A binder for this site on a bacterial DUF6194 domain-containing protein faces a mixed surface. Its mostly helical segments set leucine, valine and proline beside acidic and other polar residues. How can a nanobody cover the greasy parts while leaving the polar groups with partners or access to water?

Target sequence: MQKDEIANYISHHYRGVISVDAWGEQSFFYNPERNLPRGVYFATLKAKDGENDQASGLDRKGVYRFNFGVTKPTFESVLGPKPSRPAAGGVVKTGHNFRQLNTLMPHPVYGWMSWVCILNPDRESFDNLLPLLEESYALAVRKYDKRVKT

Starting nanobody: EVQLVESGGGLVQPGGSLRLSCAASGFSLSRNTKIHWVRRAPGKGEELVARISIFLGSTYYADSVKGRFTISADISKNTAYLQMNSLRVEDTAVYYCARTEPRIIRGIIGDSKLHWGQGTLVTVSS

The predicted pose of the binder on its target:
Amino acid sequence: MQKDEIANYISHHYRGVISVDAWGEQSFFYNPERNLPRGVYFATLKAKDGENDQASGLDRKGVYRFNFGVTKPTFESVLGPKPSRPAAGGVVKTGHNFRQLNTLMPHPVYGWMSWVCILNPDRESFDNLLPLLEESYALAVRKYDKRVKT
Amino acid sequence: EVQLVESGGGLVQPGGSLRLSCAASGFSLSRNTKIHWVRRAPGKGEELVARISIFLGSTYYADSVKGRFTISADISKNTAYLQMNSLRVEDTAVYYCARTEPRIIRGIIGDSKLHWGQGTLVTVSS
Repeated sequence: MQKDEIANYISHHYRGVISVDAWGEQSFFYNPERNLPRGVYFATLKAKDGENDQASGLDRKGVYRFNFGVTKPTFESVLGPKPSRPAAGGVVKTGHNFRQLNTLMPHPVYGWMSWVCILNPDRESFDNLLPLLEESYALAVRKYDKRVKT
Repeated sequence: EVQLVESGGGLVQPGGSLRLSCAASGFSLSRNTKIHWVRRAPGKGEELVARISIFLGSTYYADSVKGRFTISADISKNTAYLQMNSLRVEDTAVYYCARTEPRIIRGIIGDSKLHWGQGTLVTVSS
């Protein structure tokens, strides 16, 4: 599945989504009517290695990583125990091959915060991940609503 | 109790049409659900005829039925359908609907075990 197809899906199927592309990463925020400076982000598409985010090997031709946050119970149901926070500049210690394509795994840097990722999902994998992406979006909506309520 | 109940089968002449229904009870068709139509015909075993992913609206059709059969779902009626046009004698079979949900275990992304209905007989004969 192409990276742009995922980006288009998120932008057309979820209300109030703003997209920001910076530093080789496209980030999706819930920010309806732009009531907050950036809103609450819930998903990203990354196609380049970062200074502290190189474990996935995103500089390989045609490789991208789709990242999003879920709840701790969901993370543990699909991936097993949530990992501890790594040392600065490190990756979570889960035994995963972070370069592997089309496999759901902990985010190498933010897996300790219940973020998950998949490199180059096929269409069937993306379809089957949609319940998790729906959860990520719903969490962002709840966090946003709490922030704008005074 | 979770059930799928097929209806709309019967005897029809070649070139005729039938509309099969698959009514869900004990659960709601959700955006995560896939509905499958599978037929069992003498000498051929089980054949996946059509599938719909409810959330994406994406469909699959066996080559033997492309252009003649249409799968759809109506979430408000909790029902999936198979519209069968230009029926042929070789379409004679028991037609089952089945559902799956996404299943992710230790990062392996797949589908659940099929949950089957009871089946409905379609006979295409002169």

Residues are numbered sequentially along each chain, without an antibody numbering scheme. All structures and effects here come from a structural model and remain plausible but untested predictions. Each candidate is built from and compared with the reference, the best design so far, beginning with the starting nanobody.

## Candidate 1

Problem: What follows from changing leucine 56 to aspartate in the binder's second binding loop, CDR2?

Solution: Predicted binding is weaker. Leu56 rests against the target's Tyr9, Asp127 and Leu130. The candidate has no reliable pose, but trading a nonpolar contact for a negative charge near Asp127 is a plausible cost.

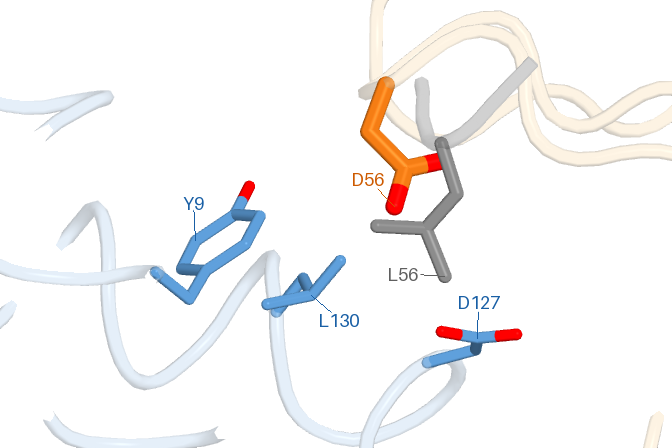
Leucine 56 to aspartate, with the old side chain gray, the new one orange, and target Tyr9, Asp127 and Leu130 blue. Throughout, dashed lines are the polar contacts of just the one model drawn; the description keeps to bonds found in a majority of the models.

## Candidate 2

Problem: What if we change asparagine 32 to phenylalanine in CDR1, serine 53 to aspartate in CDR2, and glycine 107 to serine and isoleucine 109 to glycine in CDR3?

Solution: The set is predicted to destabilize the complex greatly. In the reference, Asn32 touches target Pro131, Ser53 hydrogen-bonds to target Asp127, Gly107 bonds to the target backbone, and Ile109 nestles among target Leu104, Ser125, Asn128 and Leu129. Charge repulsion and lost packing may both contribute, but no dependable pose emerges and no replacement can be singled out.

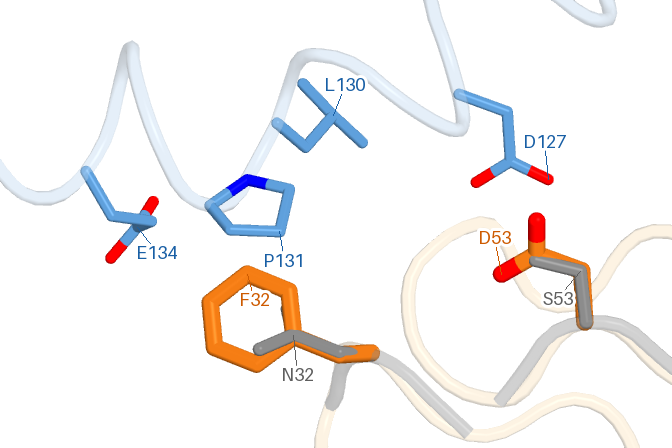
Asparagine 32 to phenylalanine and serine 53 to aspartate, with target Asp127, Leu130, Pro131 and Glu134.

## Candidate 3

Problem: How does arginine 31 to serine, in CDR1, fare?

Solution: It weakens predicted binding. Arg31 forms a salt bridge with target Glu134, which a short, neutral serine cannot supply. That loss is the likely cause, though the candidate's placement is uncertain.

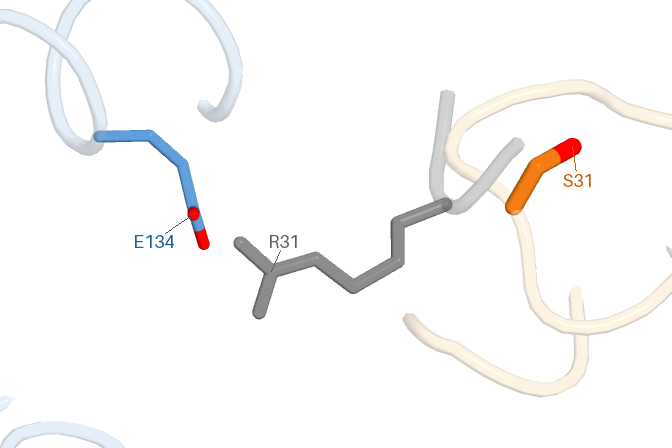
Arginine 31 to serine, beside target Glu134.

## Candidate 4

Problem: What comes of combining asparagine 32 to phenylalanine and leucine 56 to aspartate with two CDR3 replacements, proline 102 to alanine and glycine 110 to lysine?

Solution: The combination is predicted to stabilize the complex, and all four enter the reference. Phe32 reaches target Leu132 as well as Pro131, while Ala102 keeps target Asn128 but gives up Pro131. Asp56 loses leucine's packing and only grazes target His13. Lys110 skims target Glu124 and Asn128, without glycine's backbone hydrogen bond to the latter.

The pose also shifts. Binder Arg31 now meets target Thr74, Pro131 and Glu135, binder Asp111 escapes the like charge of target Glu124, and binder Arg106 loses a backbone bond to target Val78. The gain belongs to the whole set, which includes a replacement that was unfavorable alone.

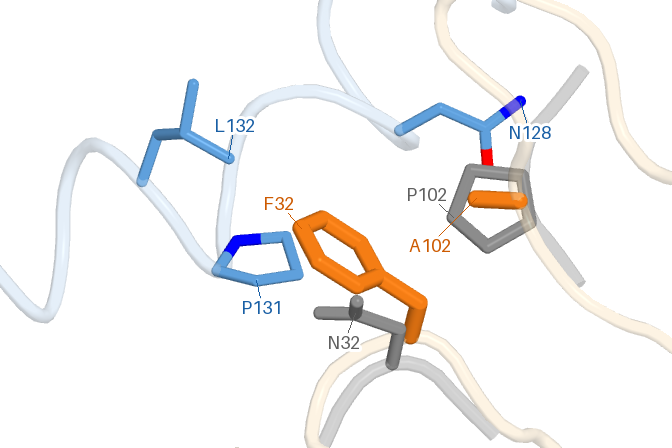
Asparagine 32 to phenylalanine and proline 102 to alanine, with target Asn128, Pro131 and Leu132.

## Candidate 5

Problem: What does isoleucine 104 to glutamate do in the binder's CDR3?

Solution: Predicted binding is far weaker, and no pose is trustworthy. Binder Ile104 sits against the target's Val78, Leu104 and Leu132. A carboxylate there would probably shed water without finding a polar partner.

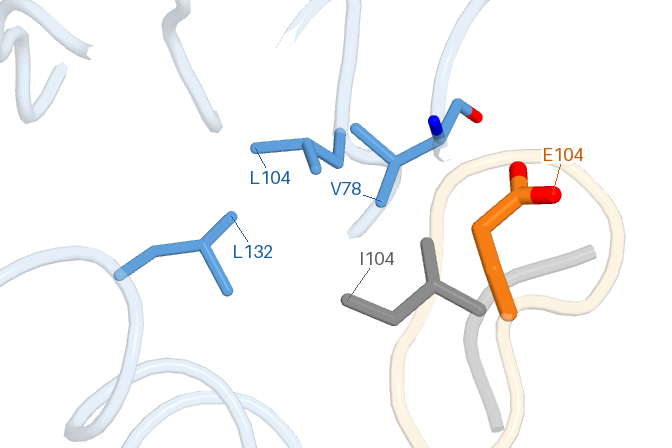
Binder isoleucine 104 to glutamate, with target Val78, Leu104 and Leu132.

## Candidate 6

Problem: What is the effect of arginine 31 to lysine?

Solution: It is predicted to destabilize the complex severely, leaving the pose unresolved. Arg31 hydrogen-bonds to target Thr74, lies against Pro131 and pairs with Glu135. Lysine keeps the charge, but its single amine may be unable to serve both polar partners as arginine's broad guanidinium group does.

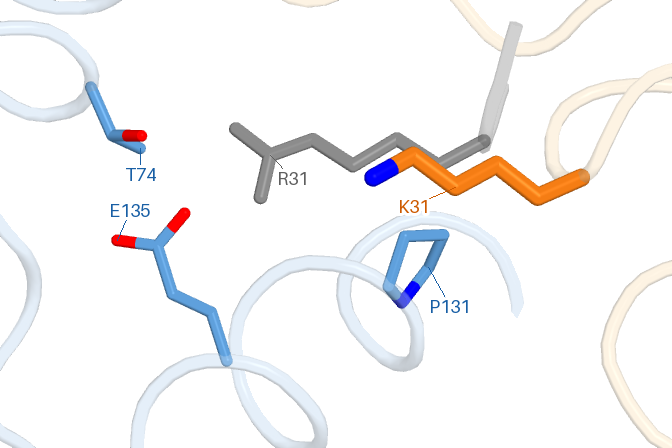
Arginine 31 to lysine, with target Thr74, Pro131 and Glu135.

## Candidate 7

Problem: How does the complex respond to phenylalanine 55 to alanine in CDR2?

Solution: Predicted binding becomes much weaker. The Phe55 ring covers target Leu130, Pro131 and Glu134. The candidate cannot be placed reliably, but a methyl group presumably leaves most of that helical surface bare.

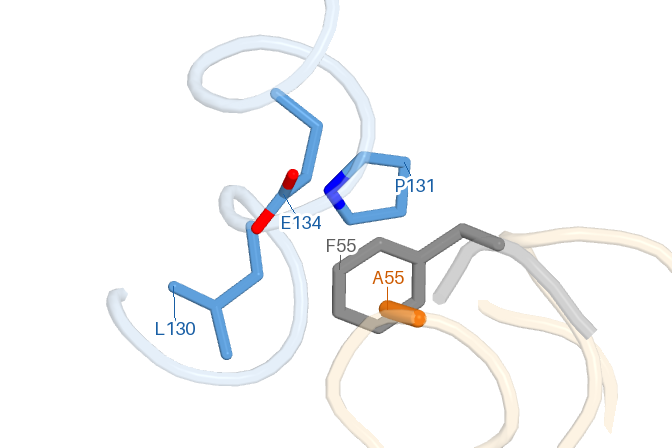
Phenylalanine 55 to alanine, with target Leu130, Pro131 and Glu134.

## Candidate 8

Problem: What happens with arginine 106 to leucine in CDR3?

Solution: A large destabilization is predicted, with no convincing pose. Arg106 only brushes target Thr103 in this reference, so the contacts do not explain the result.

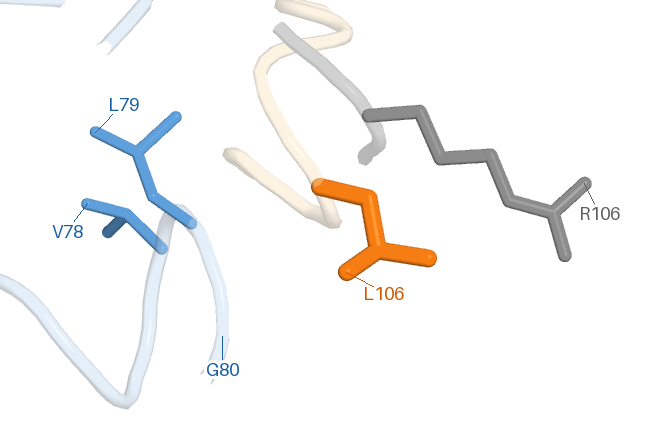
Arginine 106 to leucine, with target Val78, Leu79 and Gly80.

## Candidate 9

Problem: What do lysine 34 to arginine in CDR1 and serine 53 to arginine in CDR2 do together?

Solution: Predicted binding is stronger, and both join the reference. Arg34 keeps lysine's hydrogen bond to target Asn128 and adds one to the Asp127 backbone. Arg53 lightly touches target Tyr9 and Leu130, whereas Ser53 had no lasting partner. Binder Arg106 also regains its backbone bond to target Val78. The added hydrogen bonds may explain the gain, though neither replacement is tested alone.

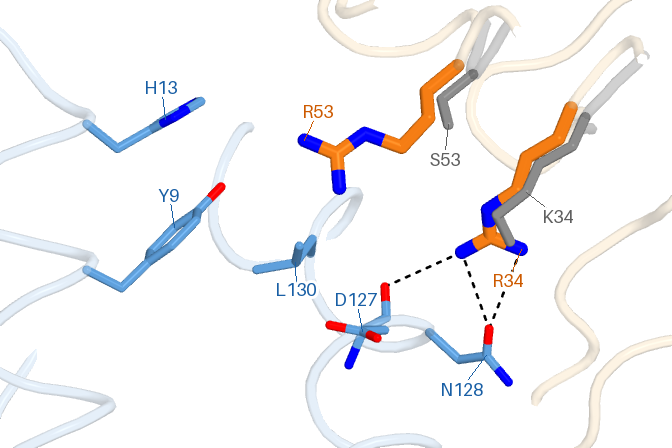
Lysine 34 to arginine and serine 53 to arginine, with target Tyr9, His13, Asp127, Asn128 and Leu130.

## Candidate 10

Problem: Where does arginine 34 to asparagine lead?

Solution: It is predicted to destabilize the complex. The hydrogen bonds to target Asp127 and Asn128 disappear, and binder Phe55 loses touch with target Glu134. Asparagine can donate hydrogen bonds too, but seems too short to deliver them from here.

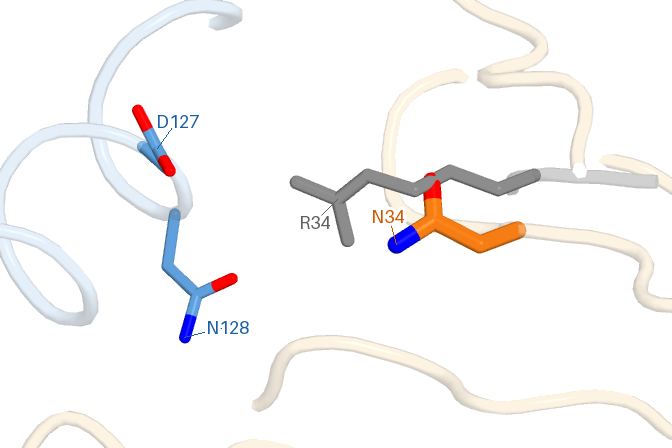
Arginine 34 to asparagine, with target Asp127 and Asn128.

## Candidate 11

Problem: How does glycine 107 to methionine fare in CDR3?

Solution: Predicted binding is far weaker, and the pose is uncertain. Gly107 makes backbone-to-backbone hydrogen bonds with target Val78 and Leu104. Such a close approach probably leaves little room for a side chain.

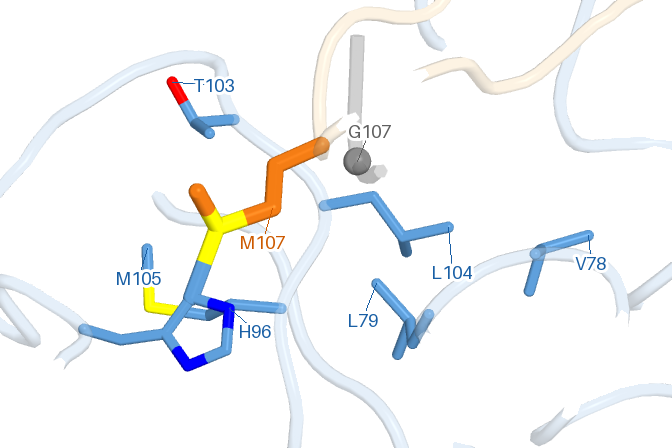
Glycine 107 to methionine, with target Val78, Leu79, His96, Thr103, Leu104 and Met105.

## Candidate 12

Problem: What results from phenylalanine 55 to tryptophan together with arginine 106 to phenylalanine?

Solution: The pair weakens predicted binding. Trp55 stays on target Leu130 and Pro131 but loses Glu134, while Phe106 preserves the backbone bond to target Val78. The larger ring at 55 may fit less well, although removing Arg106 could also matter, as candidate 8 suggests.

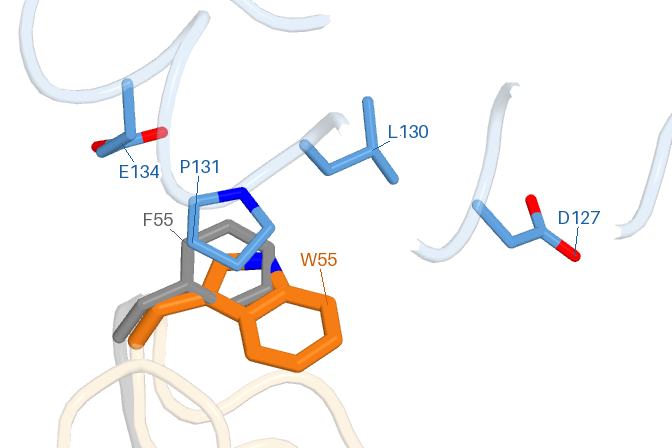
Phenylalanine 55 to tryptophan, with target Asp127, Leu130, Pro131 and Glu134.

## Candidate 13

Problem: What about glycine 107 to threonine?

Solution: This is predicted to destabilize the complex greatly, and no reliable pose is found. Threonine, like methionine, may obstruct the backbone bonds to target Val78 and Leu104. Alternatively, the loop may need backbone angles that only glycine adopts easily.

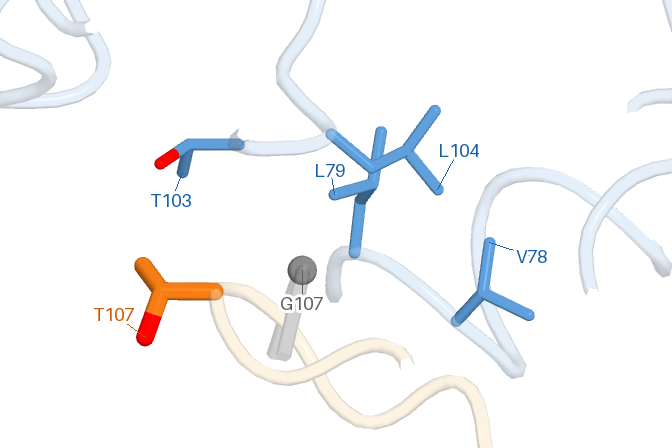
Glycine 107 to threonine, with target Val78, Leu79, Thr103 and Leu104.

## Candidate 14

Problem: What follows from aspartate 111 to threonine in CDR3?

Solution: The replacement is predicted to stabilize the complex and is carried into the reference. Asp111 hardly engages target Glu124 and Asn128. Thr111 hydrogen-bonds to both, and its backbone also bonds to Glu124. Next door, binder Lys110 gains a backbone bond to target Asn128. A neutral hydroxyl can donate to a carboxylate, so it likely suits this acidic spot better than another acid.

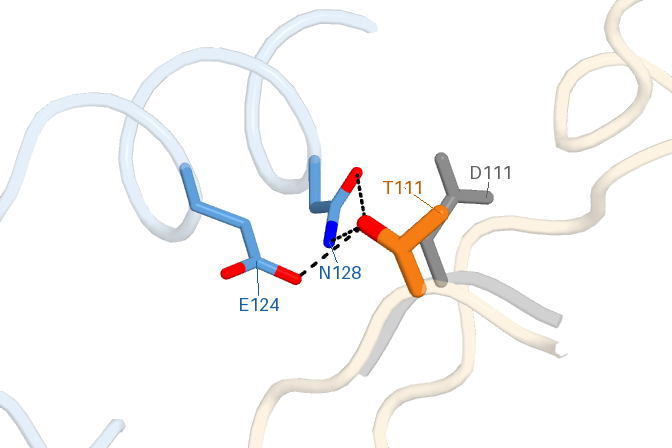
Aspartate 111 to threonine, with target Glu124 and Asn128.

## Candidate 15

Problem: What does arginine 31 to lysine do in the current reference?

Solution: Predicted binding is weaker. Lys31 retains the contact with target Pro131 and the salt bridge to Glu135, but misses the hydrogen bond to Thr74. The penalty is milder than in candidate 6, yet again suggests that arginine offers more than charge.

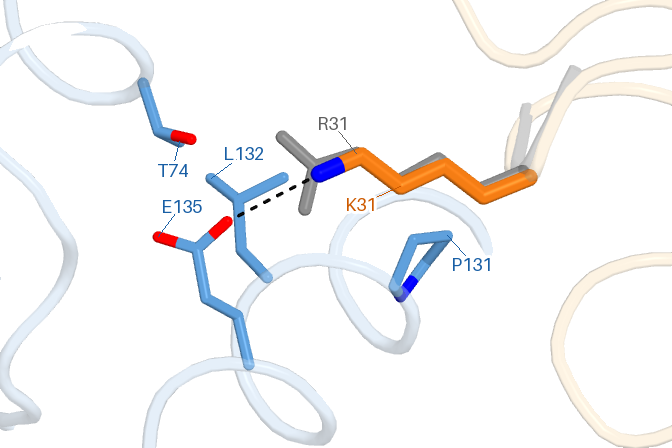
Arginine 31 to lysine, with target Thr74, Pro131, Leu132 and Glu135.

## Candidate 16

Problem: What if we combine arginine 31 to serine, serine 58 to threonine in CDR2, and isoleucine 108 to asparagine and lysine 110 to arginine in CDR3?

Solution: Much weaker binding is predicted. Ser31 keeps target Pro131 but loses Thr74 and Glu135. Position 58 still has no steady partner, Asn108 gains only a glancing contact with target Thr103, and Arg110 lacks the backbone bond to target Asn128.

Elsewhere, binder Arg53 gains a salt bridge with target Asp127, but binder Arg34 loses its bond to that residue's backbone, and binder Thr111 its backbone bond to target Glu124. Earlier candidates make position 31 a suspect, though its share is unknown.

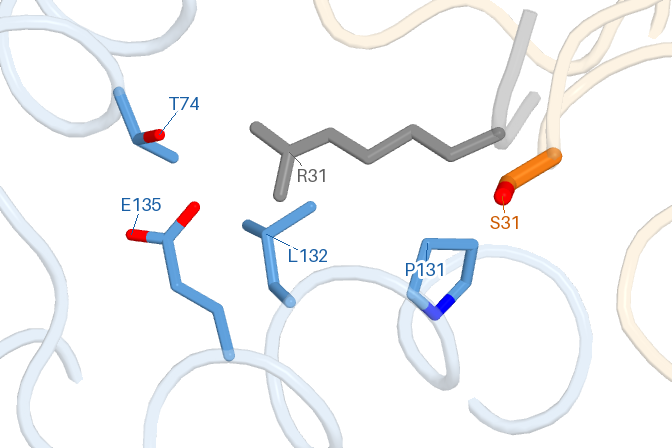
Arginine 31 to serine, with target Thr74, Pro131, Leu132 and Glu135.

## Candidate 17

Problem: How does alanine 102 to proline, restoring the starting residue, turn out?

Solution: It is predicted to destabilize the complex sharply, with no dependable pose. Ala102 lies against target Asn128, as proline did at the start, so contacts alone give no explanation. Perhaps the rigid ring fits the original arrangement but not the shifted pose and altered neighbors.

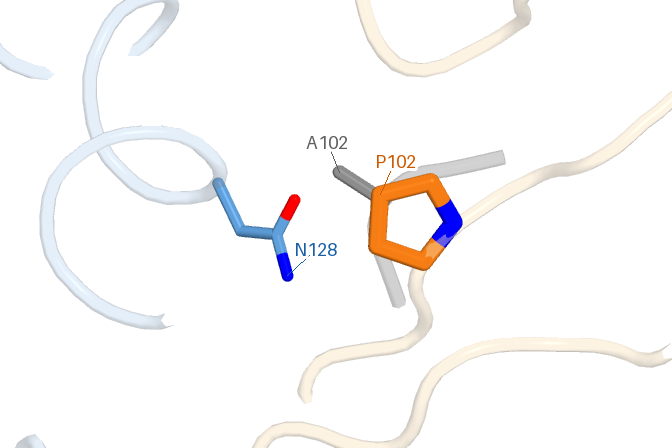
Alanine 102 to proline, beside target Asn128.

## Candidate 18

Problem: What comes of phenylalanine 32 to glutamate and phenylalanine 55 to histidine, plus isoleucine 105 to phenylalanine and isoleucine 109 to valine in CDR3?

Solution: Predicted binding is far weaker, and the binder's placement is unclear. The reference's Phe32 and Phe55 together cover target Leu130, Pro131 and Leu132. Its Ile105 grazes target Val78, and its Ile109 fits against target residues including Leu104 and Leu129. More polar or smaller side chains probably erode the packing, but the four effects cannot be separated.

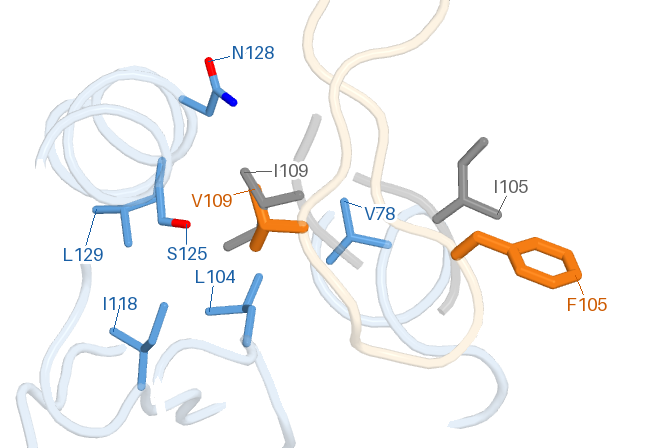
Isoleucine 109 to valine and isoleucine 105 to phenylalanine, with target Val78, Leu104, Ile118, Ser125, Asn128 and Leu129.

## What the target wants

The best design overall is candidate 14, with a confidently modelled interface and far stronger predicted binding than the start. It carries Phe32, Arg34, Arg53, Asp56, Ala102, Lys110 and Thr111.

Final sequence: EVQLVESGGGLVQPGGSLRLSCAASGFSLSRFTRIHWVRRAPGKGEELVARIRIFDGSTYYADSVKGRFTISADISKNTAYLQMNSLRVEDTAVYYCARTEARIIRGIIKTSKLHWGQGTLVTVSS

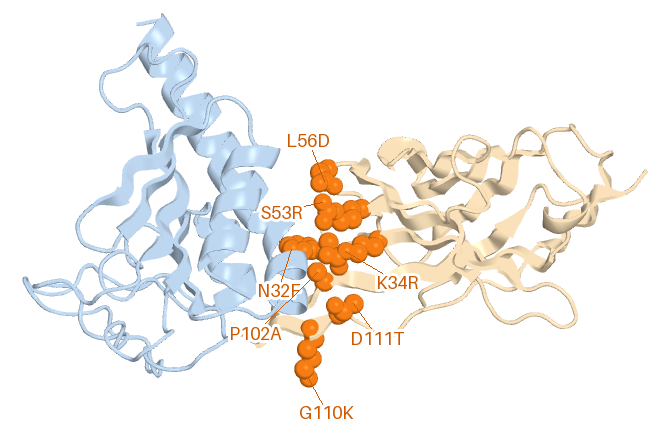
The final complex, with the target pale blue, the binder pale orange and side chains that differ from the start as orange spheres.

The predictions favor nonpolar cover for the target's greasy surface. Binder Phe32 and Phe55 lay aromatic rings around target Pro131, while binder Ile104 and Ile109 meet the nearby valine and leucines. In CDR3, they favor alanine at 102 and glycine at 107, with the backbone of 106 and 107 bonded to the target's own.

For the polar parts, they favor hydrogen-bond donors of suitable reach: Arg31 for target Thr74 and Glu135, Arg34 for target Asp127 and Asn128, and Thr111 for target Glu124 and Asn128.

On the binder, the predictions argue against shortening either of those arginines, putting an acid at 104, removing the ring at 55, adding a side chain at 107 or returning proline to 102. They also favor keeping Arg106, although its contacts do not reveal why.